A surface that mixes greasy loops, a strand with backbone groups to satisfy and a helix bearing both charges asks a binder for several kinds of chemistry at once. That was the problem posed by this site on a universal stress protein from the Terrabacteria group. The structures and binding effects described here may be plausible, but all were computed and none measured.

Target sequence: MYKNILIAIPIGERGNDIFEAGLKLAKQNNARITLCHILSLQYIAPTYVNASVYMPQSVLYVNDRAEMEKLLNNYKKKASDAGINHIETVITASSTPSLAITEVVAPGYSCDLIVCGCSEKKGLMKFLGSTAAEITKSAHCDVWVVKNKNE

The starting binder, a 66-residue minibinder: DVIKALKRKGFTDDQDAVIYYLPDLEGEEKNAIAFIVDKKTKKALNLVVLFKFGDKWLISDIPKLN

Backbone model:
């Protein structure tokens, strides 16, 4: 059914449940995997643009990227151990991660399914987080929102 | 390359670009940040965030710097 599955991995431990759900479906469909993380971009305006003097934002982006690359490489290794070798990783940044996923990464890799998590709100209420809601609203393909394994 | 992606968005005709390529842990340049500069004021107008797909560069965001 699906041939190209995008798995959107968040920061933290919830990423494992999302990855495992997407991996299982990719195995069942013999699908390719695009493993994706979008760093949330916090903007810091420079006072000057100068080739020799630049940029707290670029330094922060590099450090955060390396941490997520290590995480995605670990997931890629898990996929390889499970027999899935058609897997690519994508890391970029955006002030609007949902649109980066729906308008850039998924179309760019010809994904026909987006697997993502839902945000939890503290307390007794659980509901679809803003990023997941925007993904389901804006996507040009099917979306699977993976819930916490509390159920 | 990154210049081609910027030209497709119309950024380089009346603007300068300062491009920083960002290597991954293996040294492969799969990410880039470009600052778009007004030629007259020398003020940075936009940050452009790019990533590489195959042999092409795609723009993931164009936040404003105001």

Each mutant was built on the template, the best design up to that point, and compared with it. All swaps were made in the binder.

## Mutant 1: L22V

L22, on the binder's first strand, lay against target Y61. Shortening it to valine was predicted to be helpful, and the mutant became the template. V22 met target V62 instead, while binder D24 no longer pressed against target E69. Valine suits a strand, and easing the contact between two acids may also have helped.

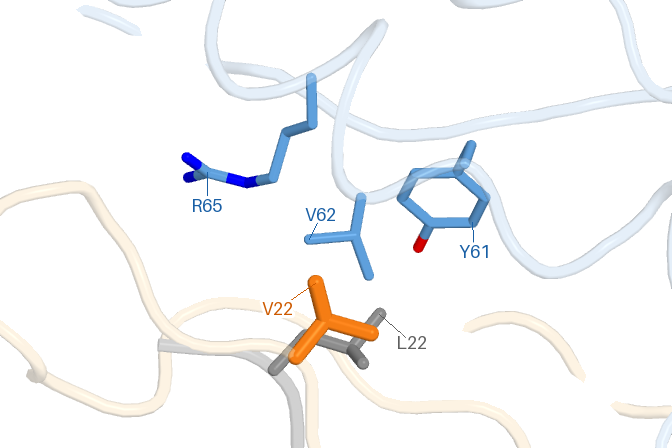
L22V near target Y61, V62 and R65, with the old side chain gray, the new one orange and target residues blue. The close-ups each come from a single predicted structure, whose polar contacts are dashed; the text goes by what most predictions agree on, which may be fewer bonds.

## Mutant 2: V18F+P63K

V18, on the first strand, had no lasting contact with the target; P63, on the fourth, touched target L41. The pair came out ahead in the prediction, and both swaps were carried forward. F18 reached target V53, and K63 rested on target Y43. A longer hydrophobic reach and the removal of a strand proline were both possible explanations, and this mutant could not separate them.

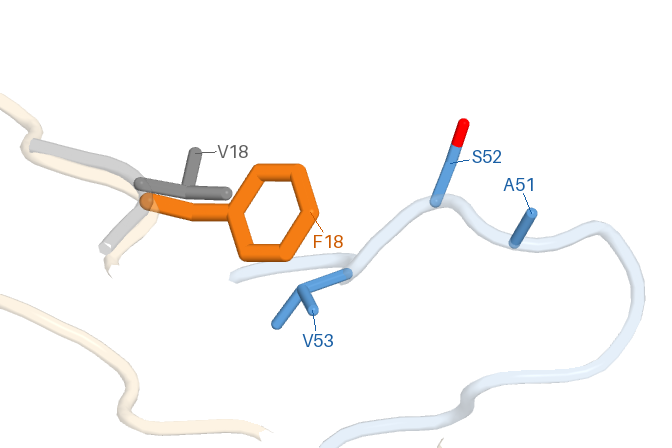
V18F beside target A51, S52 and V53.

## Mutant 3: L47D

L47, on the binder's third strand, made a hydrophobic contact with target V59. Aspartate here was disfavored by the calculation. It found no steady partner, and binder N31 stopped leaning on target Y61. A short, charged side chain was probably a poor neighbor for this greasy loop region.

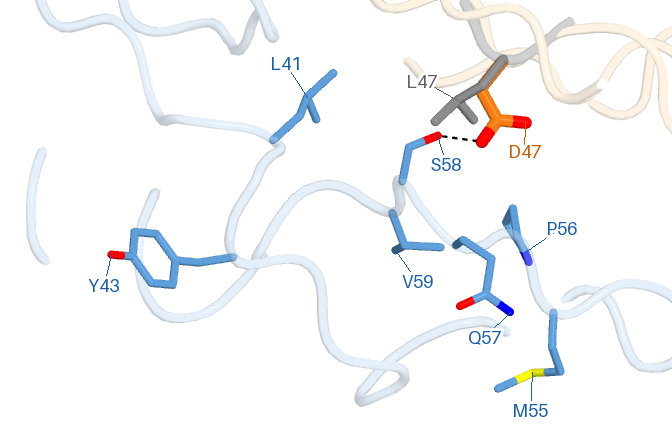
L47D with target L41, Y43 and the stretch from M55 to V59.

## Mutant 4: D24K

D24 sat in a binder loop, close to the like charge of target E69. Reversing its charge was predicted to be very damaging. K24 did form a salt bridge with E69, but it also approached the positive target R65. Binder L25 lost target A66, and binder L58 lost target V104. The new repulsion and lost packing apparently outweighed the ion pair.

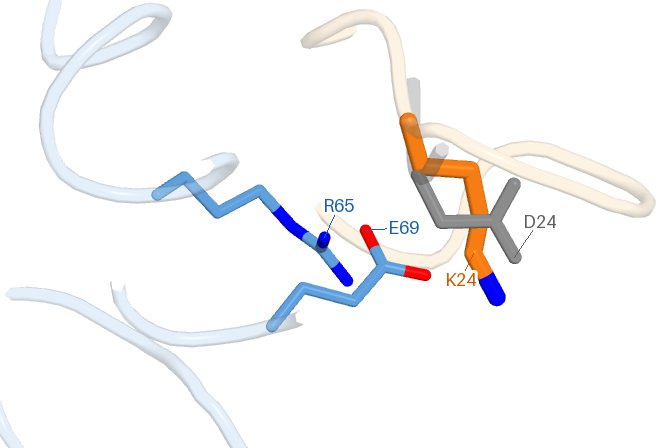
D24K alongside target R65 and E69.

## Mutant 5: L50V

L50, on the third strand, only grazed target Y61 and T92. The valine mutant ranked lower. V50 still brushed T92, but binder F35 lost target P46 and binder F51 lost target V105. The leucine may have mattered mainly by supporting other side chains.

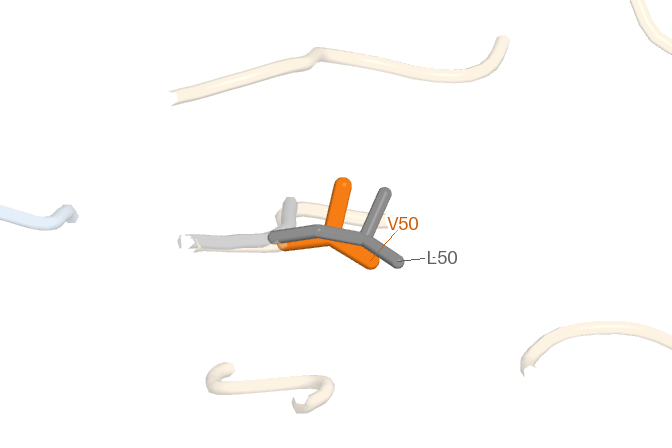
L50V, with no target residue close enough to be drawn.

## Mutant 6: F35H+I59F

F35, on the second strand, lay against target P46 and M55, while I59, on the fourth, scarcely reached target V104. This mutant came out far behind in the prediction. No reliable bound arrangement emerged, so new contacts could not be assigned. Either a more polar ring at 35 or extra bulk at 59 could have been responsible.

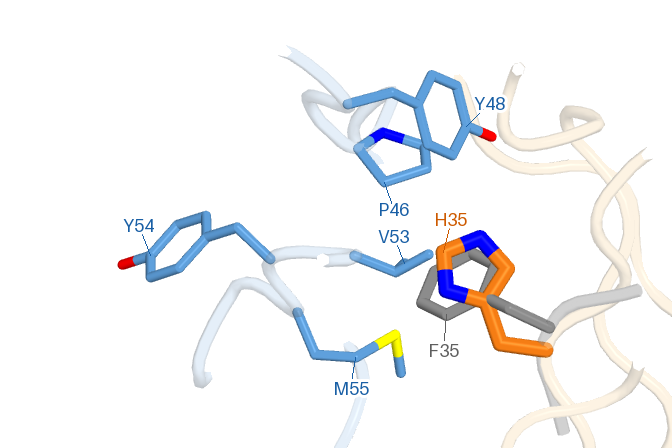
F35H, laid onto the earlier design's pose, with target P46, Y48, V53, Y54 and M55.

## Mutant 7: V22S+F35I

Binder V22 touched target V62, and binder F35 covered target P46 and M55. The calculation strongly disfavored replacing them together. S22 hydrogen-bonded to target R65, while binder N31 lost its hydrogen bonds to both R65 and Y61. I35 met target V53 in place of the phenylalanine's partners. Serine may have competed for the arginine, or the missing ring may have loosened the loop contact; neither swap was tested alone.

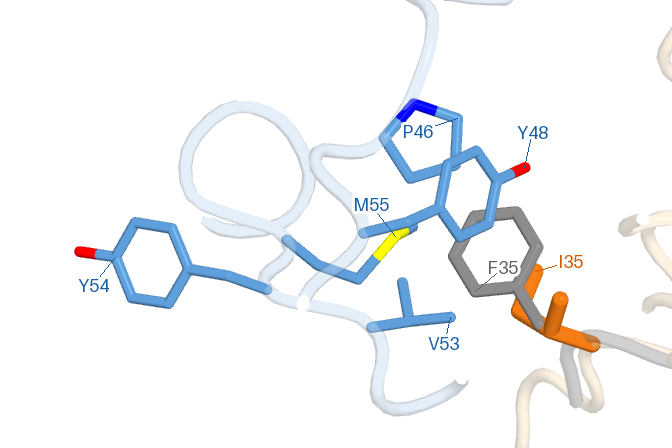
F35I among target P46, Y48, V53, Y54 and M55.

## Mutant 8: L25Y+K52S

L25, in a binder loop, nestled against target A66, E69 and K70 and made a backbone hydrogen bond to E69. K52, on the third strand, skimmed target Y109. Together the swaps were predicted to be harmful. Y25 kept the backbone bond but lost the packing, S52 still skimmed Y109, and binder K63 left target Y43. Tyrosine perhaps fitted the helix less well, though the serine could not be cleared of blame.

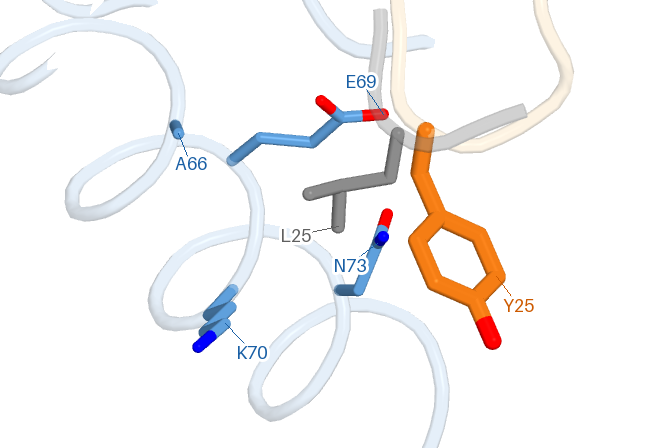
L25Y facing target A66, E69, K70 and N73.

## Mutant 9: K63Q

K63, on the binder's fourth strand, rested on target Y43. Glutamine was predicted to be tolerated, with no real gain, so lysine stayed. Q63 made only glancing contact with target L41, Y43 and S95. Neither a positive charge nor close packing seemed essential here.

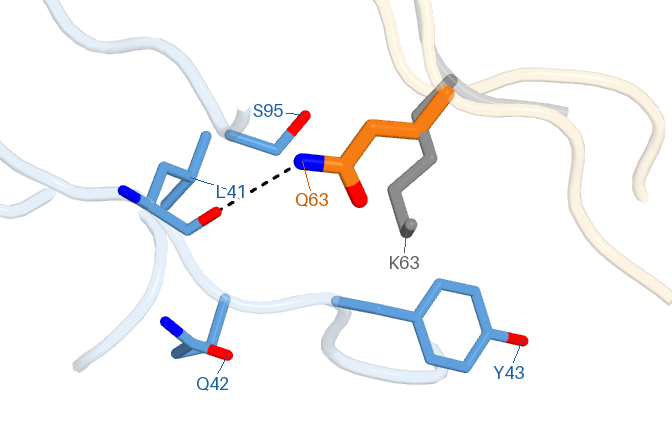
K63Q near target L41, Q42, Y43 and S95.

## Mutant 10: N31E

N31, on the second strand, touched and hydrogen-bonded to target Y61 and R65, and also bonded to the backbone of target I91. With glutamate the design ranked far lower, and the calculation could not settle on a bound position. An acid near an arginine might look attractive, but glutamate is longer than asparagine and cannot donate a side-chain hydrogen bond. It probably could not reproduce the network.

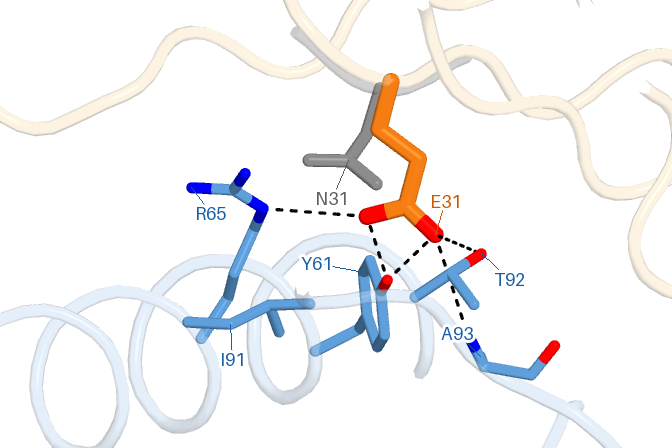
N31E with target Y61, R65, I91, T92 and A93.

## Mutant 11: F18M

F18, on the first strand, lay on target V53. Methionine was predicted to be harmless but no improvement, and was not kept. M18 had no persistent target contact; binder N31 also lost its bond to target Y61, and binder K63 its contact with Y43. The unchanged standing suggested that the ring was dispensable in this template.

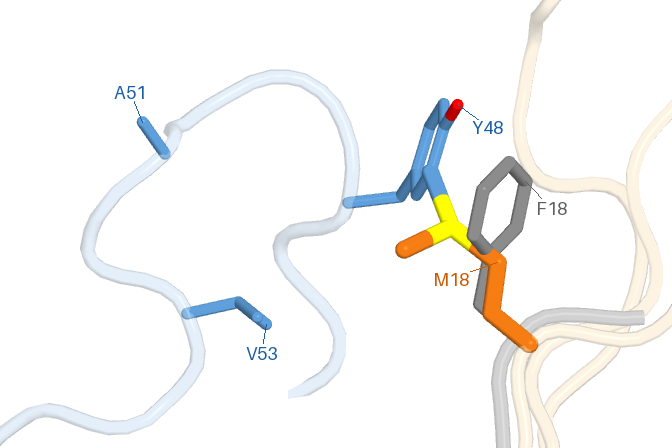
F18M beside target Y48, A51 and V53.

## Mutant 12: F53A

F53, on the binder's third strand, leaned on target G108 and Y109. Trimming it to alanine was predicted to be advantageous, and this mutant became the template. A53 still touched Y109. Elsewhere, binder F18 and V37 gained contact with target V49, and binder K63 with target L41. Removing the bulky ring may have let the binder settle more closely against the target's loops.

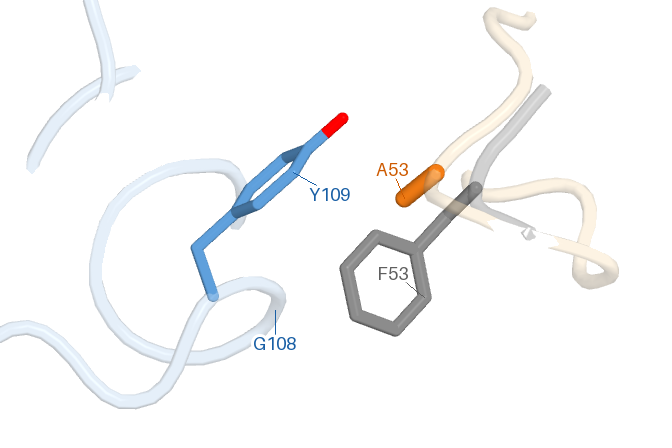
F53A next to target G108 and Y109.

## Mutant 13: Y20E

Y20, on the first strand, packed against target M55. Glutamate came out level in the prediction, and tyrosine was retained. E20 lightly touched target P56, Q57 and S58, while binder I33 gained contact with S58. That gain may have offset the loss, or the tyrosine contact may have contributed little.

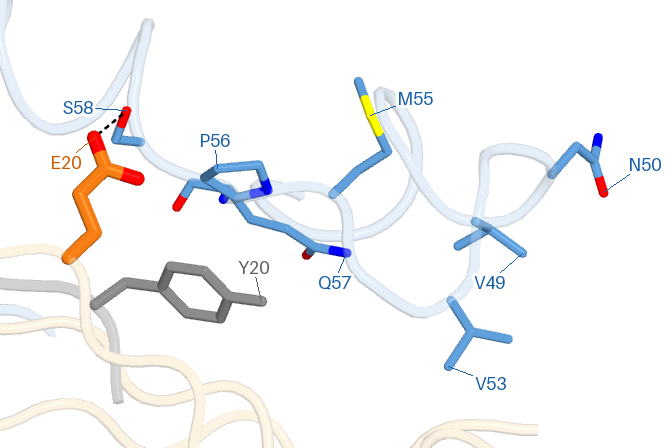
Y20E with target V49, N50, V53 and the stretch from M55 to S58.

## Mutant 14: T41I

T41, in a binder loop, was only just in reach of target Y48. The isoleucine mutant came out behind in the prediction. I41 made no stable target contact, and binder L47 lost target Y43. The added hydrophobic surface apparently found nothing to cover, though the contacts did not explain the change at L47.

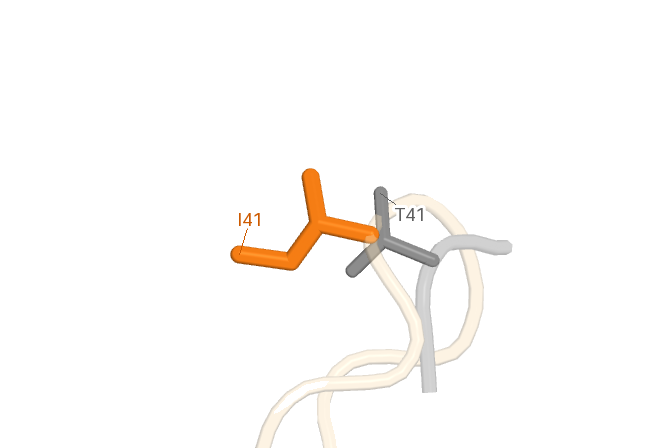
T41I, with no target residue near enough to appear.

## Mutant 15: D24N

The binder's loop residue D24 still lay near target E69. Neutralizing it to asparagine made little difference to the prediction, so the template stood. N24 only brushed target R65 and E69. Taken with D24K, this suggested that the repulsion between the acids cost little, and that a short acidic or neutral residue suited the spot better than a long positive one.

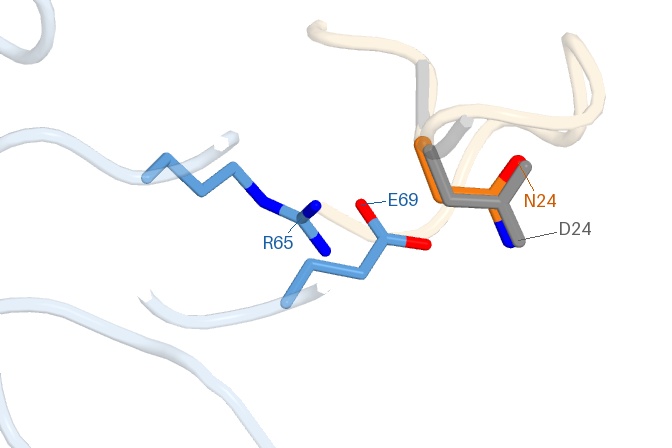
D24N near target R65 and E69.

## Mutant 16: D61S

D61, on the binder's fourth strand, touched target L41 and S94 and hydrogen-bonded to both the backbone and side chain of target S95. Serine was disfavored by the calculation. S61 kept the S94 contact and the backbone bond, but lost L41 and the second bond; binder F35 also lost target P46. A small hydroxyl probably could not do both jobs of the carboxylate.

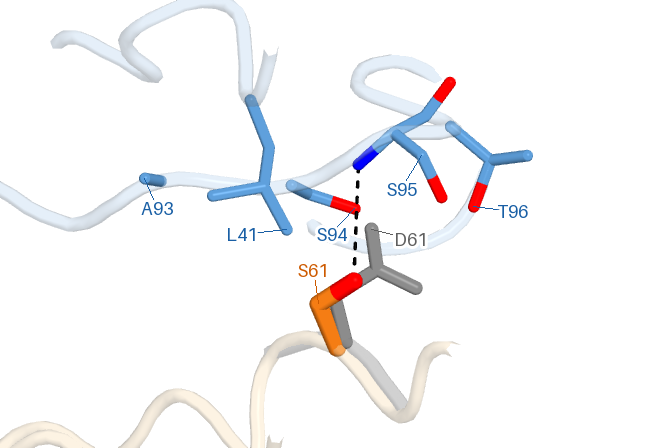
D61S with target L41, A93, S94, S95 and T96.

## Mutant 17: F51Q

F51, on the third strand, spanned target V90 and T92 on a strand and V104 and V105 on a helix. Glutamine was predicted to be severely damaging. The mutant gave no trustworthy model of the complex. A polar amide was probably unable to replace the broad ring on this largely hydrophobic patch.

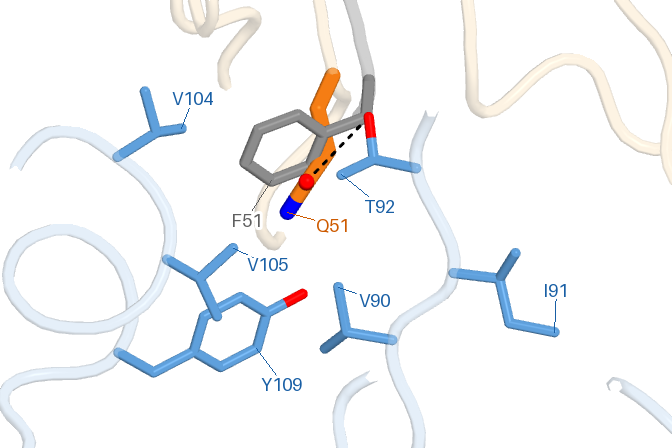
F51Q amid target V90, I91, T92, V104, V105 and Y109.

## Mutant 18: K63R

Binder K63, on the fourth strand, now touched both target L41 and Y43. Arginine ranked about the same and was not adopted. R63 kept both contacts and added packing and a hydrogen bond with target S95. As with glutamine, changing the contacts at this position seemed to matter little.

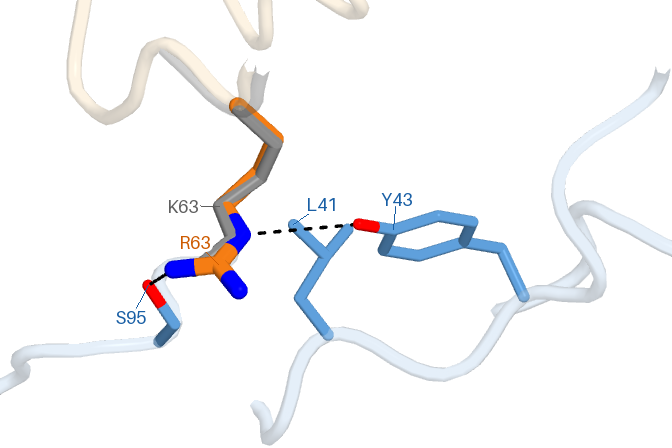
K63R beside target L41, Y43 and S95.

## What the predictions favored

The best design was mutant 12, which carried V18F+L22V+F53A+P63K and ranked far higher than the start, with a confidently modelled interface.

Final sequence: DVIKALKRKGFTDDQDAFIYYVPDLEGEEKNAIAFIVDKKTKKALNLVVLFKAGDKWLISDIKKLN

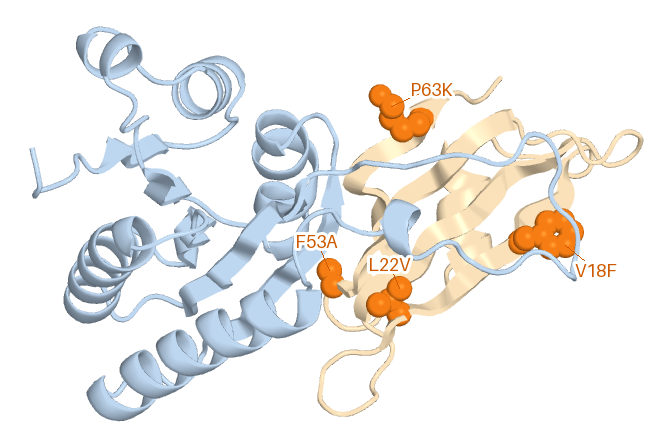
The final complex, with the target pale blue, the binder pale orange and side chains that differ from the start as orange spheres.

The predictions favored a large hydrophobic ring at binder position 51, covering target V90, T92, V104 and V105, and well-fitted polar groups along the target's strand and the loop after it. Asparagine at binder 31 linked target R65 to the I91 backbone, and aspartate at binder 61 bonded twice to target S95. Binder S60 bonded to target T92, A93 and S94, but was never varied.

Around these anchors, the calculation preferred leucine at binder 47 and 50, valine over leucine at 22, threonine over isoleucine at 41, and alanine over phenylalanine at 53, facing target Y109. Binder L25 on the charged helix and F35 on the hydrophobic loop also looked worth keeping, although they were only changed in pairs. Binder positions 18, 20 and 63 accepted the alternatives tried, and 24 accepted either aspartate or asparagine.

The changes to avoid, according to the predictions, were polar replacements for the hydrophobic residues at binder 47 and 51, a longer acid at 31, a small hydroxyl at 61, and a lysine at 24 that reached target E69 only by approaching R65 as well.